Q: How does a small helical binder grip a surface that mixes aromatic rings and prolines with exposed backbone and charged side chains? That is the problem at this site on ArgJ, a bifunctional arginine biosynthesis protein from Planctomycetota.

The target is: MELAKMIPADGEGATHLIEISVAGAETDEQARAIARTVGLSNLVKTAVYGNDPNWGRIVSAAGYAPAAVDPQRASLKLNGFELFRDGQPVPFDAAAASRSMQENPTTRIELVVGNGPGRGTHWTSDLTEEYVRFNSEYTT

The starting binder is: QNYSPEFQEIQKAGQDLYRFSKGVYDDPNASKEDKAEAKKIALKKRRKYKKRFAKNPPSSSQATDAFDFYTGNALKLFDQ

This is the structural model for those sequences.
């Protein structure tokens, strides 16, 4: 009976839902554009897949968005862990953050990108479009 | 945590480039030509750092990601 408790609950090819919430943009449309840019980043997706709280990939992805970002006001939380504040990386418990990603089906990324009223959210998964395309063509 | 002296130096370099660019962008006395020159200076400094990173990669890839974040947003100021 003890062996049955050791069977992993996560399935083969375990994935996360990724929720990216952006606040502080100039408009809601710009906030959604930033959130979408972060969610489409293959580097962000692979970090989440590996339970890596990689704030660098997240902020870098946000910087590529076709919308204004104030890097001096930028802040980032991942699953409630503050990783970046006032434009600076901050000390955080990386093992605990990684464990929160491993133990939850959703990774929640919360970005503040300025002091404007714009807010938006984008949902995606940690599977890349390339990986999903390959597997859907292969498995029928 | 990746907060070595090397990491902090790279962060400061990126932040200083952003502050320089923001200072020119926000200056009510800066002409269109002053802003164009500031953009050239920012591009040249960014290129110099990125060549240095390519030759001697920092121990943390997040240091260069943060540098790109600051300097990319600095250049975005001049893309109006």
């Amino acid at each position: 009976m003890e062996l049955a408790k050791m069977i992993p609950a996560d399935g083969e090819g375990a994935t996360h839902l990724i929720e990216i919430s952006v606040a502080g943009a100039e408009t809601d449309e710009q906030a959604r554009a930033i959130a979408r840019t972060v969610g489409l980043s293959n580097l962000v997706k692979t970090a989440v897949y590996g339970n890596d709280p990689n704030w660098g990939r997240i902020v870098s992805a946000a910087g590529y968005a076709p919308a204004a970002v104030d890097p001096q006001r930028a802040s980032l939380k991942l699953n409630g862990f503050e990783l970046f504040r006032d434009g600076q990386p901050v000390p955080f418990d990386a093992a605990a953050a990684s464990r929160s990603m491993q133990e939850n089906p959703t990774t929640r990324i919360e970005l503040v990108v300025g002091n404007g009223p714009g807010r938006g959210t984008h949902w995606t998964s940690d599977l890349t479009e390339e990986y999903v395309r390959f597997n859907s063509e292969y498995t029928t | 945590q990746n907060y070595s002296p090397e990491f902090q130096e790279i962060q400061k370099a990126g932040q200083d480039l952003y502050r320089f660019s923001k200072g020119v962008y926000d200056d009510p006395n800066a002409s269109k030509e002053d802003k164009a020159e500031a953009k050239k200076i920012a591009l040249k400094k960014r290129r110099k750092y990125k060549k240095r990173f390519a030759k001697n990669p920092p121990s943390s890839s997040q240091a260069t990601d943060a540098f790109d974040f600051y300097t990319g947003n600095a250049l975005k100021l001049f893309d109006q």

A: Every structure and outcome here reflects how a predictive model sees the interface, not a laboratory measurement. Initially, the binder meets the target mainly through helix 3, with helix 1 alongside.

Q: Binder N73, in helix 3, rests against target V69 and P71. What is your verdict on N73Y: a help, a hindrance, or neither?

A: A large hindrance, as predicted. No reliable bound arrangement emerges, so crowding by the ring is only a guess. The starting design remains the current lead.

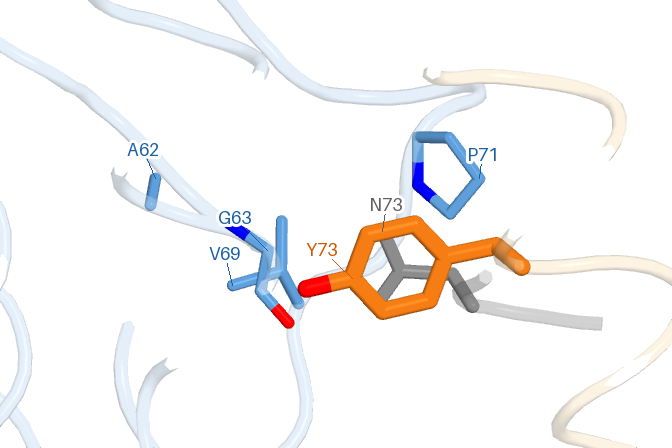
N73Y near target V69 and P71, with the old side chain gray, the new one orange and target residues blue. These views use one predicted model apiece and draw its polar contacts as dashes; only those that persist from model to model count as bonds in the text.

Q: Binder G72, next door, makes no lasting contact. If I introduce G72I, does binding go down?

A: No, predicted binding goes up. Isoleucine lies against target G63 and Y64, probably covering surface that glycine leaves bare. The swap is kept.

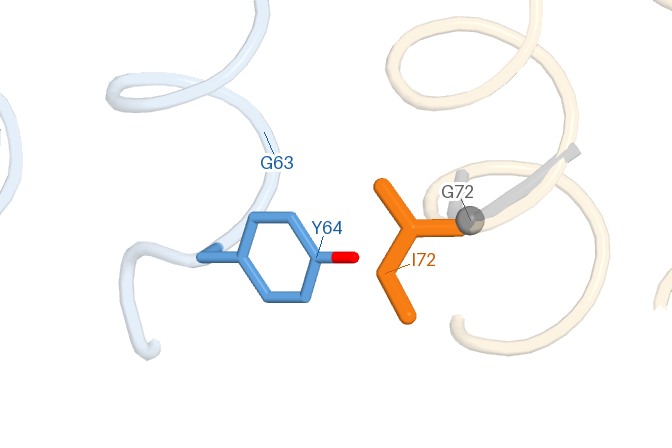
G72I beside target G63 and Y64.

Q: Binder R19, in helix 1, grazes target Q72, and A66, in helix 3, touches target W55. How would binding shift with R19E and A66M?

A: It is expected to strengthen. E19 still only grazes, while M66 reaches target W55, F84, Q88 and P89. Added nonpolar burial is a plausible reason, though neither swap is isolated. Both carry forward.

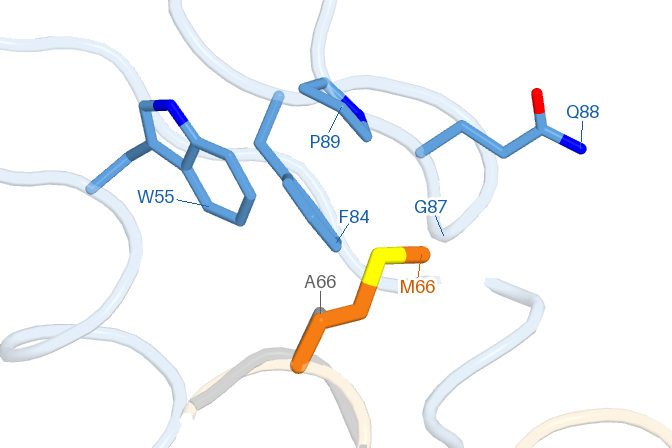
A66M among target W55, F84, Q88 and P89.

Q: In helix 1, binder F7 touches target W55 and P89, and Q15 brushes target G87 and Q88. In helix 2, R46 hydrogen-bonds to target Y64. Tell me what F7R, Q15Y and R46P, plus M66F, do to affinity.

A: They sharply lower predicted affinity, leaving no trustworthy pose. Proline may disrupt helix 2, arginine may suit a nonpolar patch poorly, or phenylalanine may crowd it. None is kept.

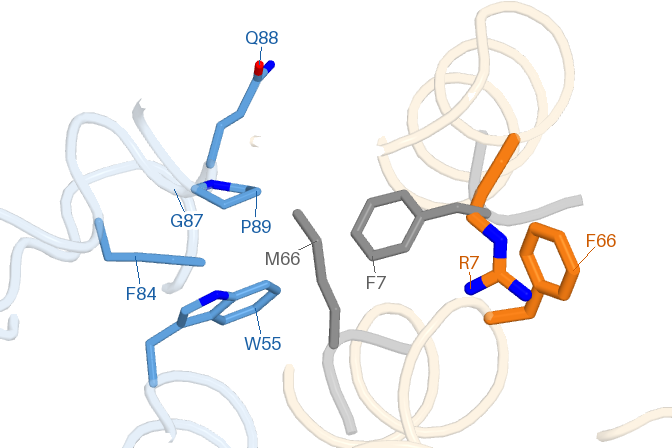
M66F and F7R laid onto the earlier design's pose, near target W55, F84 and P89.

Q: Binder Y18 touches target P71 and Q72. In helix 3, D65 meets target G56, R57 and S60, and D68 hydrogen-bonds to target S60 and Y64. Do Y18F, D65E, M66I and D68E weaken binding?

A: No, modelled binding looks about the same. F18 and E65 keep their neighbors, I66 retains target W55 and F84, and E68 still bonds to target Y64. Similar chemistry apparently suffices, and the current lead stands.

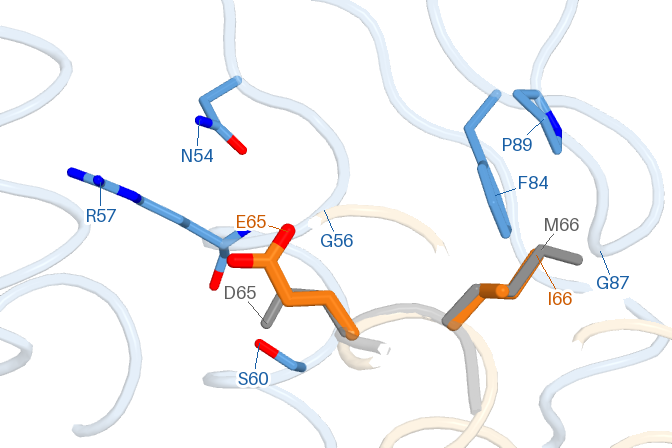
M66I and D65E near target G56, R57, S60 and F84.

Q: Back to binder N73, against target V69 and P71. Is N73S a help, a hindrance, or neither?

A: Neither, by prediction. Serine touches only target P71, and binder R46 and D68 lose their hydrogen bonds to the target, suggesting these contribute little. The swap is not adopted in this trial.

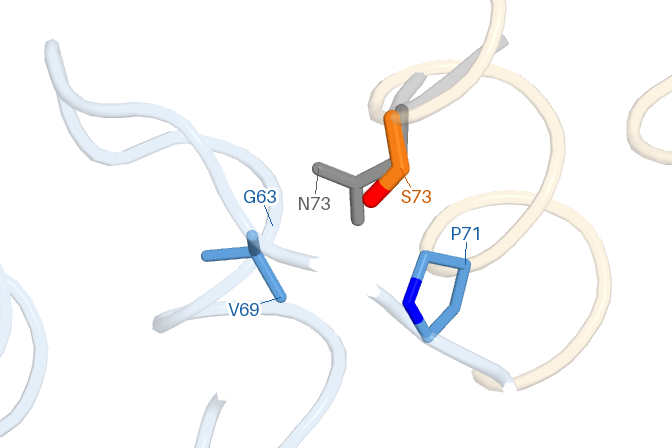
N73S beside target V69 and P71.

Q: Binder Q8 and S61 lack steady contacts, while Y18 and N73 share target P71. If I introduce Q8L, Y18W, S61E and N73S, does binding go down?

A: No, computed binding goes up. From helix 1, W18 spans target D70, P71 and Q72, hydrogen-bonding to the last. From helix 3, E61 forms a salt bridge with target R57. L8 has no steady partner, and S73 touches target P71. The broader ring and the charge pair are the likeliest contributors. All four swaps join the current lead.

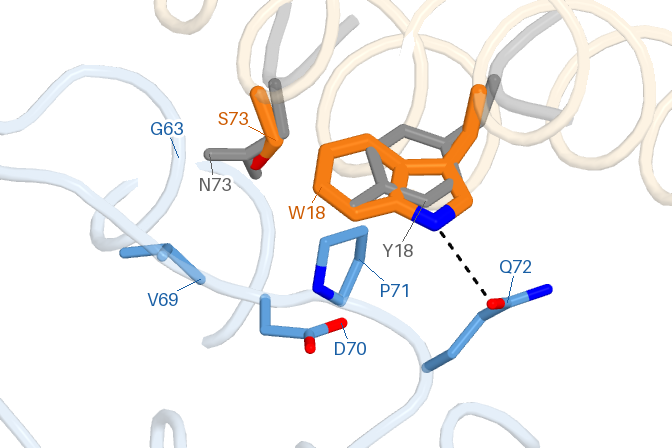
Y18W and N73S around target D70, P71 and Q72.

Q: Binder F69 sits in a pocket of target V59, G63, V69, P71, A74 and F84, and I72 covers target G63 and Y64. How would binding shift with F69Y and I72L?

A: It is predicted to weaken, so both are dropped. L72 keeps the same partners, while Y69 loses target V69. A hydroxyl may be unwelcome in that greasy pocket, though leucine's shape could also matter.

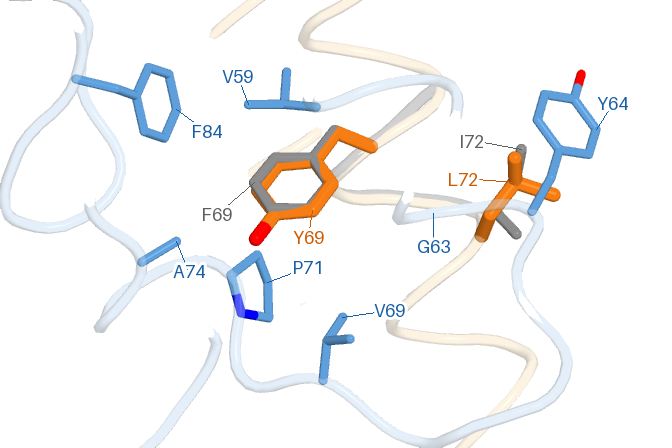
F69Y and I72L with target V59, Y64, V69 and F84.

Q: Binder Q11 skims target Q88 and P89, E19 now hydrogen-bonds to target Q72, and E61 pairs with target R57. Tell me what Q11D, E19Y and E61I, plus I72F, do to affinity.

A: They lower it greatly in the prediction. D11 bonds to target Q88, Y19 to target Q72, and F72 still meets target G63 and Y64, but the salt bridge disappears. That loss or the bulk of F72 may be responsible. None is retained.

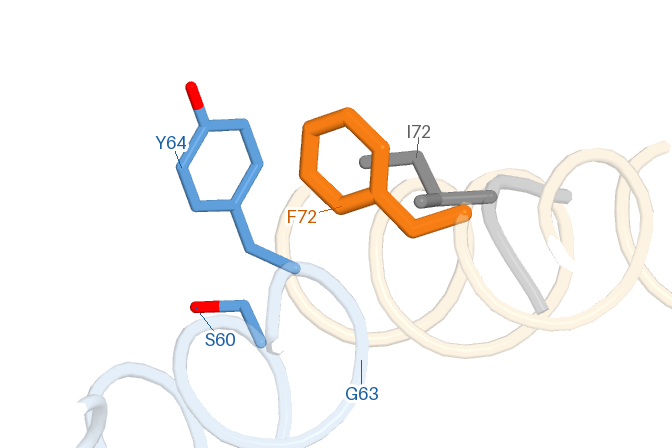
I72F near target S60, G63 and Y64.

Q: Binder S73 touches just target P71. Does S73F weaken binding?

A: Yes, predicted binding falls steeply, so serine stays. The ring reaches target G63, V69 and P71, while binder F69 loses the first two. It seems to compete with F69 for room, which would also fit the tyrosine result here.

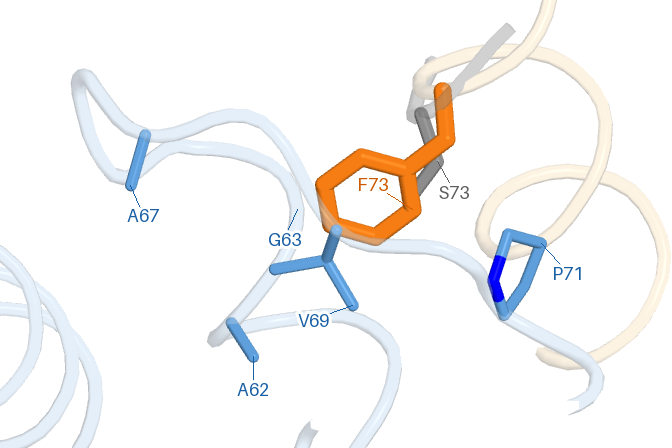
S73F against target G63, V69 and P71.

Q: Binder D65 touches target G56 and S60 and bonds to the backbone of target R57, while M66 covers target W55, F84 and P89. Your verdict on D65G and M66A?

A: A predicted hindrance, and neither is kept. G65 hardly reaches the target, and A66 retains only target W55. Shortening both probably uncovers surface, and glycine may also loosen the helix.

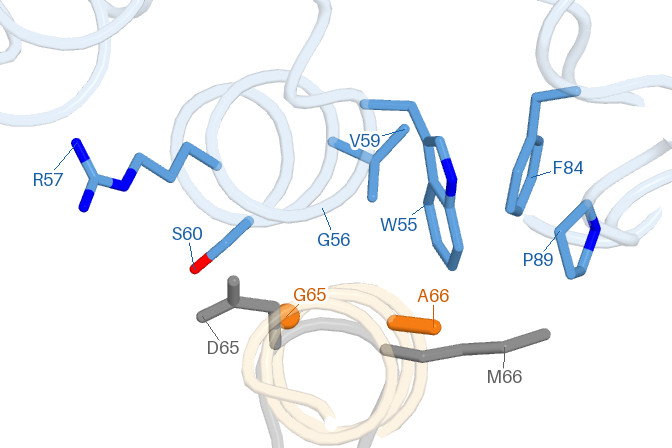
M66A and D65G near target W55, R57, F84 and P89.

Q: Binder K39, in helix 2, has no steady target partner. If I introduce K39R, does binding go down?

A: No, modelled binding holds steady. Arginine finds no partner either, presumably being too distant. The current lead is unchanged.

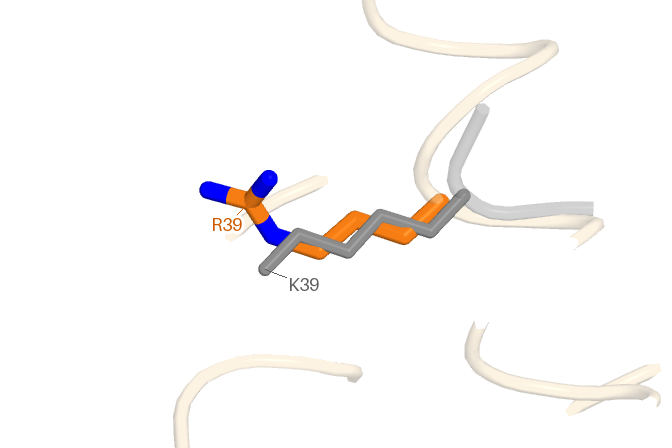
K39R, with no target residue close enough to draw.

Q: Binder W18 spans target D70 through Q72, and E19 bonds to target Q72. Binder R46 and D68 now only brush target Y64, with D68 also near target S60. How would binding shift with W18F, E19Q, R46N and D68I?

A: It is expected to weaken. F18 loses target D70, both hydrogen bonds to target Q72 vanish, and N46 makes no lasting contact. I68 settles on target S60 and Y64, apparently without compensating. These swaps are set aside.

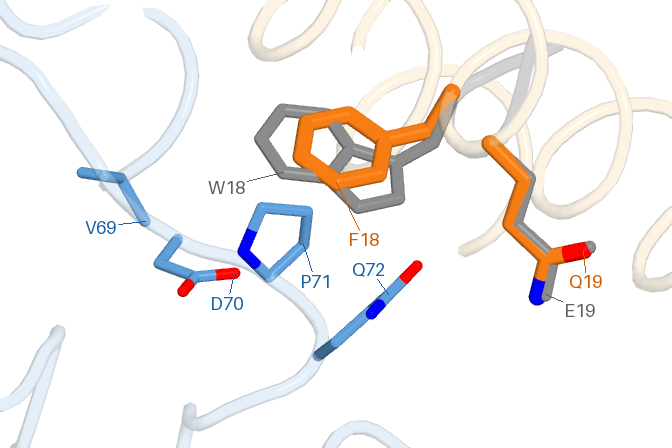
W18F and E19Q near target D70, P71 and Q72.

Q: Binder L8 and S21 lack steady contacts, Q11 skims target Q88 and P89, and S73 touches target P71. Tell me what L8Q, Q11I, S21A and S73N do to affinity.

A: They lower computed affinity and are discarded. Q8, I11 and A21 hold no contacts. N73 regains target V69, while binder W18 loses target D70. Asparagine might nudge the tryptophan, but the contacts do not settle the cause.

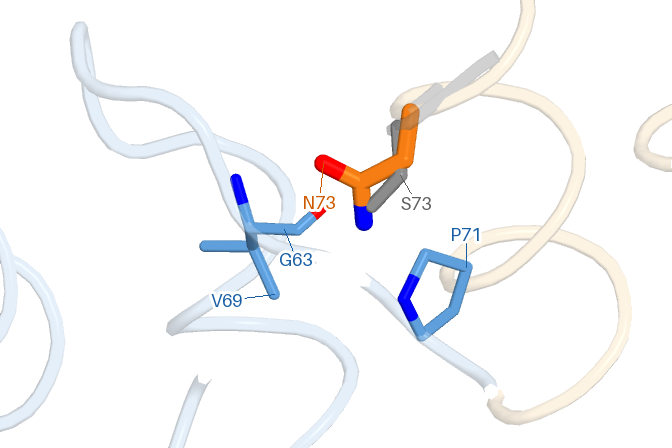
S73N beside target G63, V69 and P71.

Q: Binder Q1 grazes target P91, F69 fills its pocket, and I72 covers target G63 and Y64. Binder Y70 touches target P71 and Q72 and bonds to the backbone of target G87. Do Q1E, F69W, Y70L and I72S weaken binding?

A: Yes, severely, according to the prediction. E1 loses touch, W69 adds target A62, L70 keeps only target P71, and S72 retains its neighbors. An overfilled pocket, the missing hydrogen bond or reduced burial could each contribute. The current lead stands.

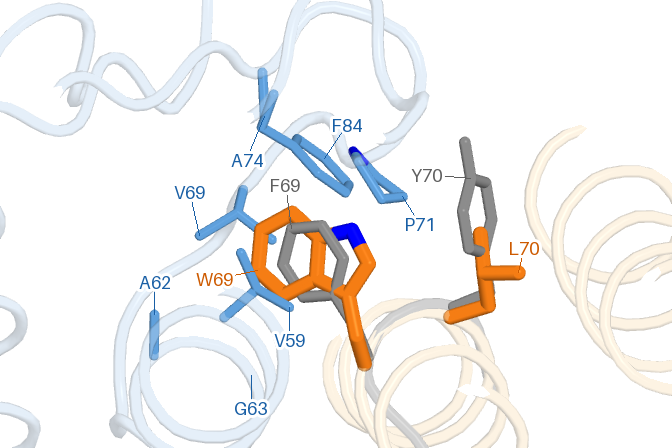
F69W and Y70L among target V59, A62, P71 and F84.

Q: Binder E19 bonds to target Q72, D65 meets target G56, R57 and S60, I72 covers target G63 and Y64, and terminal Q80 is free. Are E19R, D65S, I72T and Q80A a help, a hindrance, or neither?

A: Neither, really, as modelled, so none is adopted. R19 merely grazes target Q72, S65 keeps only target G56, and A80 stays free. T72 preserves its packing and bonds to the backbone of target G63, while binder R46 and Q62 gain hydrogen bonds. Gains may offset losses.

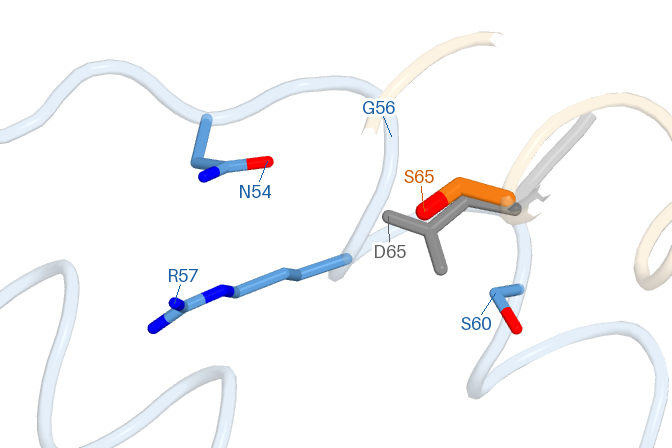
D65S near target G56, R57 and S60.

Q: Which design comes out best overall?

A: The one carrying Q8L, Y18W, R19E, S61E, A66M, G72I and N73S. It is predicted to bind far better than the start, with a confidently modelled interface.

Its sequence is: QNYSPEFLEIQKAGQDLWEFSKGVYDDPNASKEDKAEAKKIALKKRRKYKKRFAKNPPSSEQATDMFDFYTISALKLFDQ

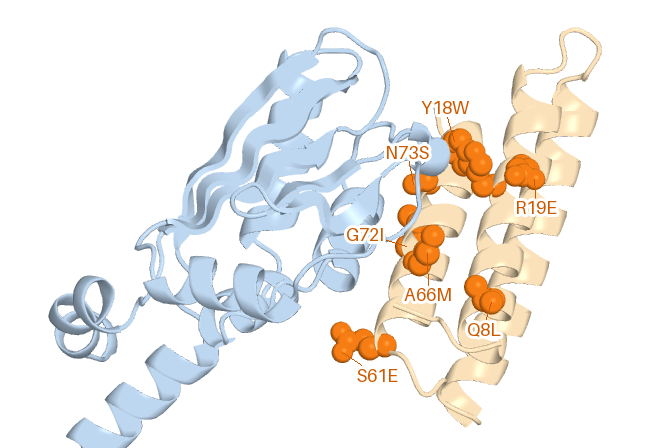
The final complex, target pale blue and binder pale orange, with side chains that differ from the start as orange spheres.

Q: So what does this target want from a binder?

A: The predictions favor a nonpolar center on binder helix 3: phenylalanine at 69 in the pocket, methionine or perhaps isoleucine at 66 against target W55 and F84, and isoleucine at 72 over target G63 and Y64, where the similarly branched threonine also seems tolerated.

Around that center, they favor binder W18 and E19 by target Q72, and binder E61 opposite target R57, while binder Y70 and K76 hydrogen-bond to target backbone. Most of these preferences are inferred from grouped swaps.

The clearest thing to avoid is an aromatic ring at binder 73, where a small side chain fits. Less certainly, the predictions also disfavor enlarging F69, trimming M66 to alanine, or giving up the polar contacts of W18, E61 and Y70.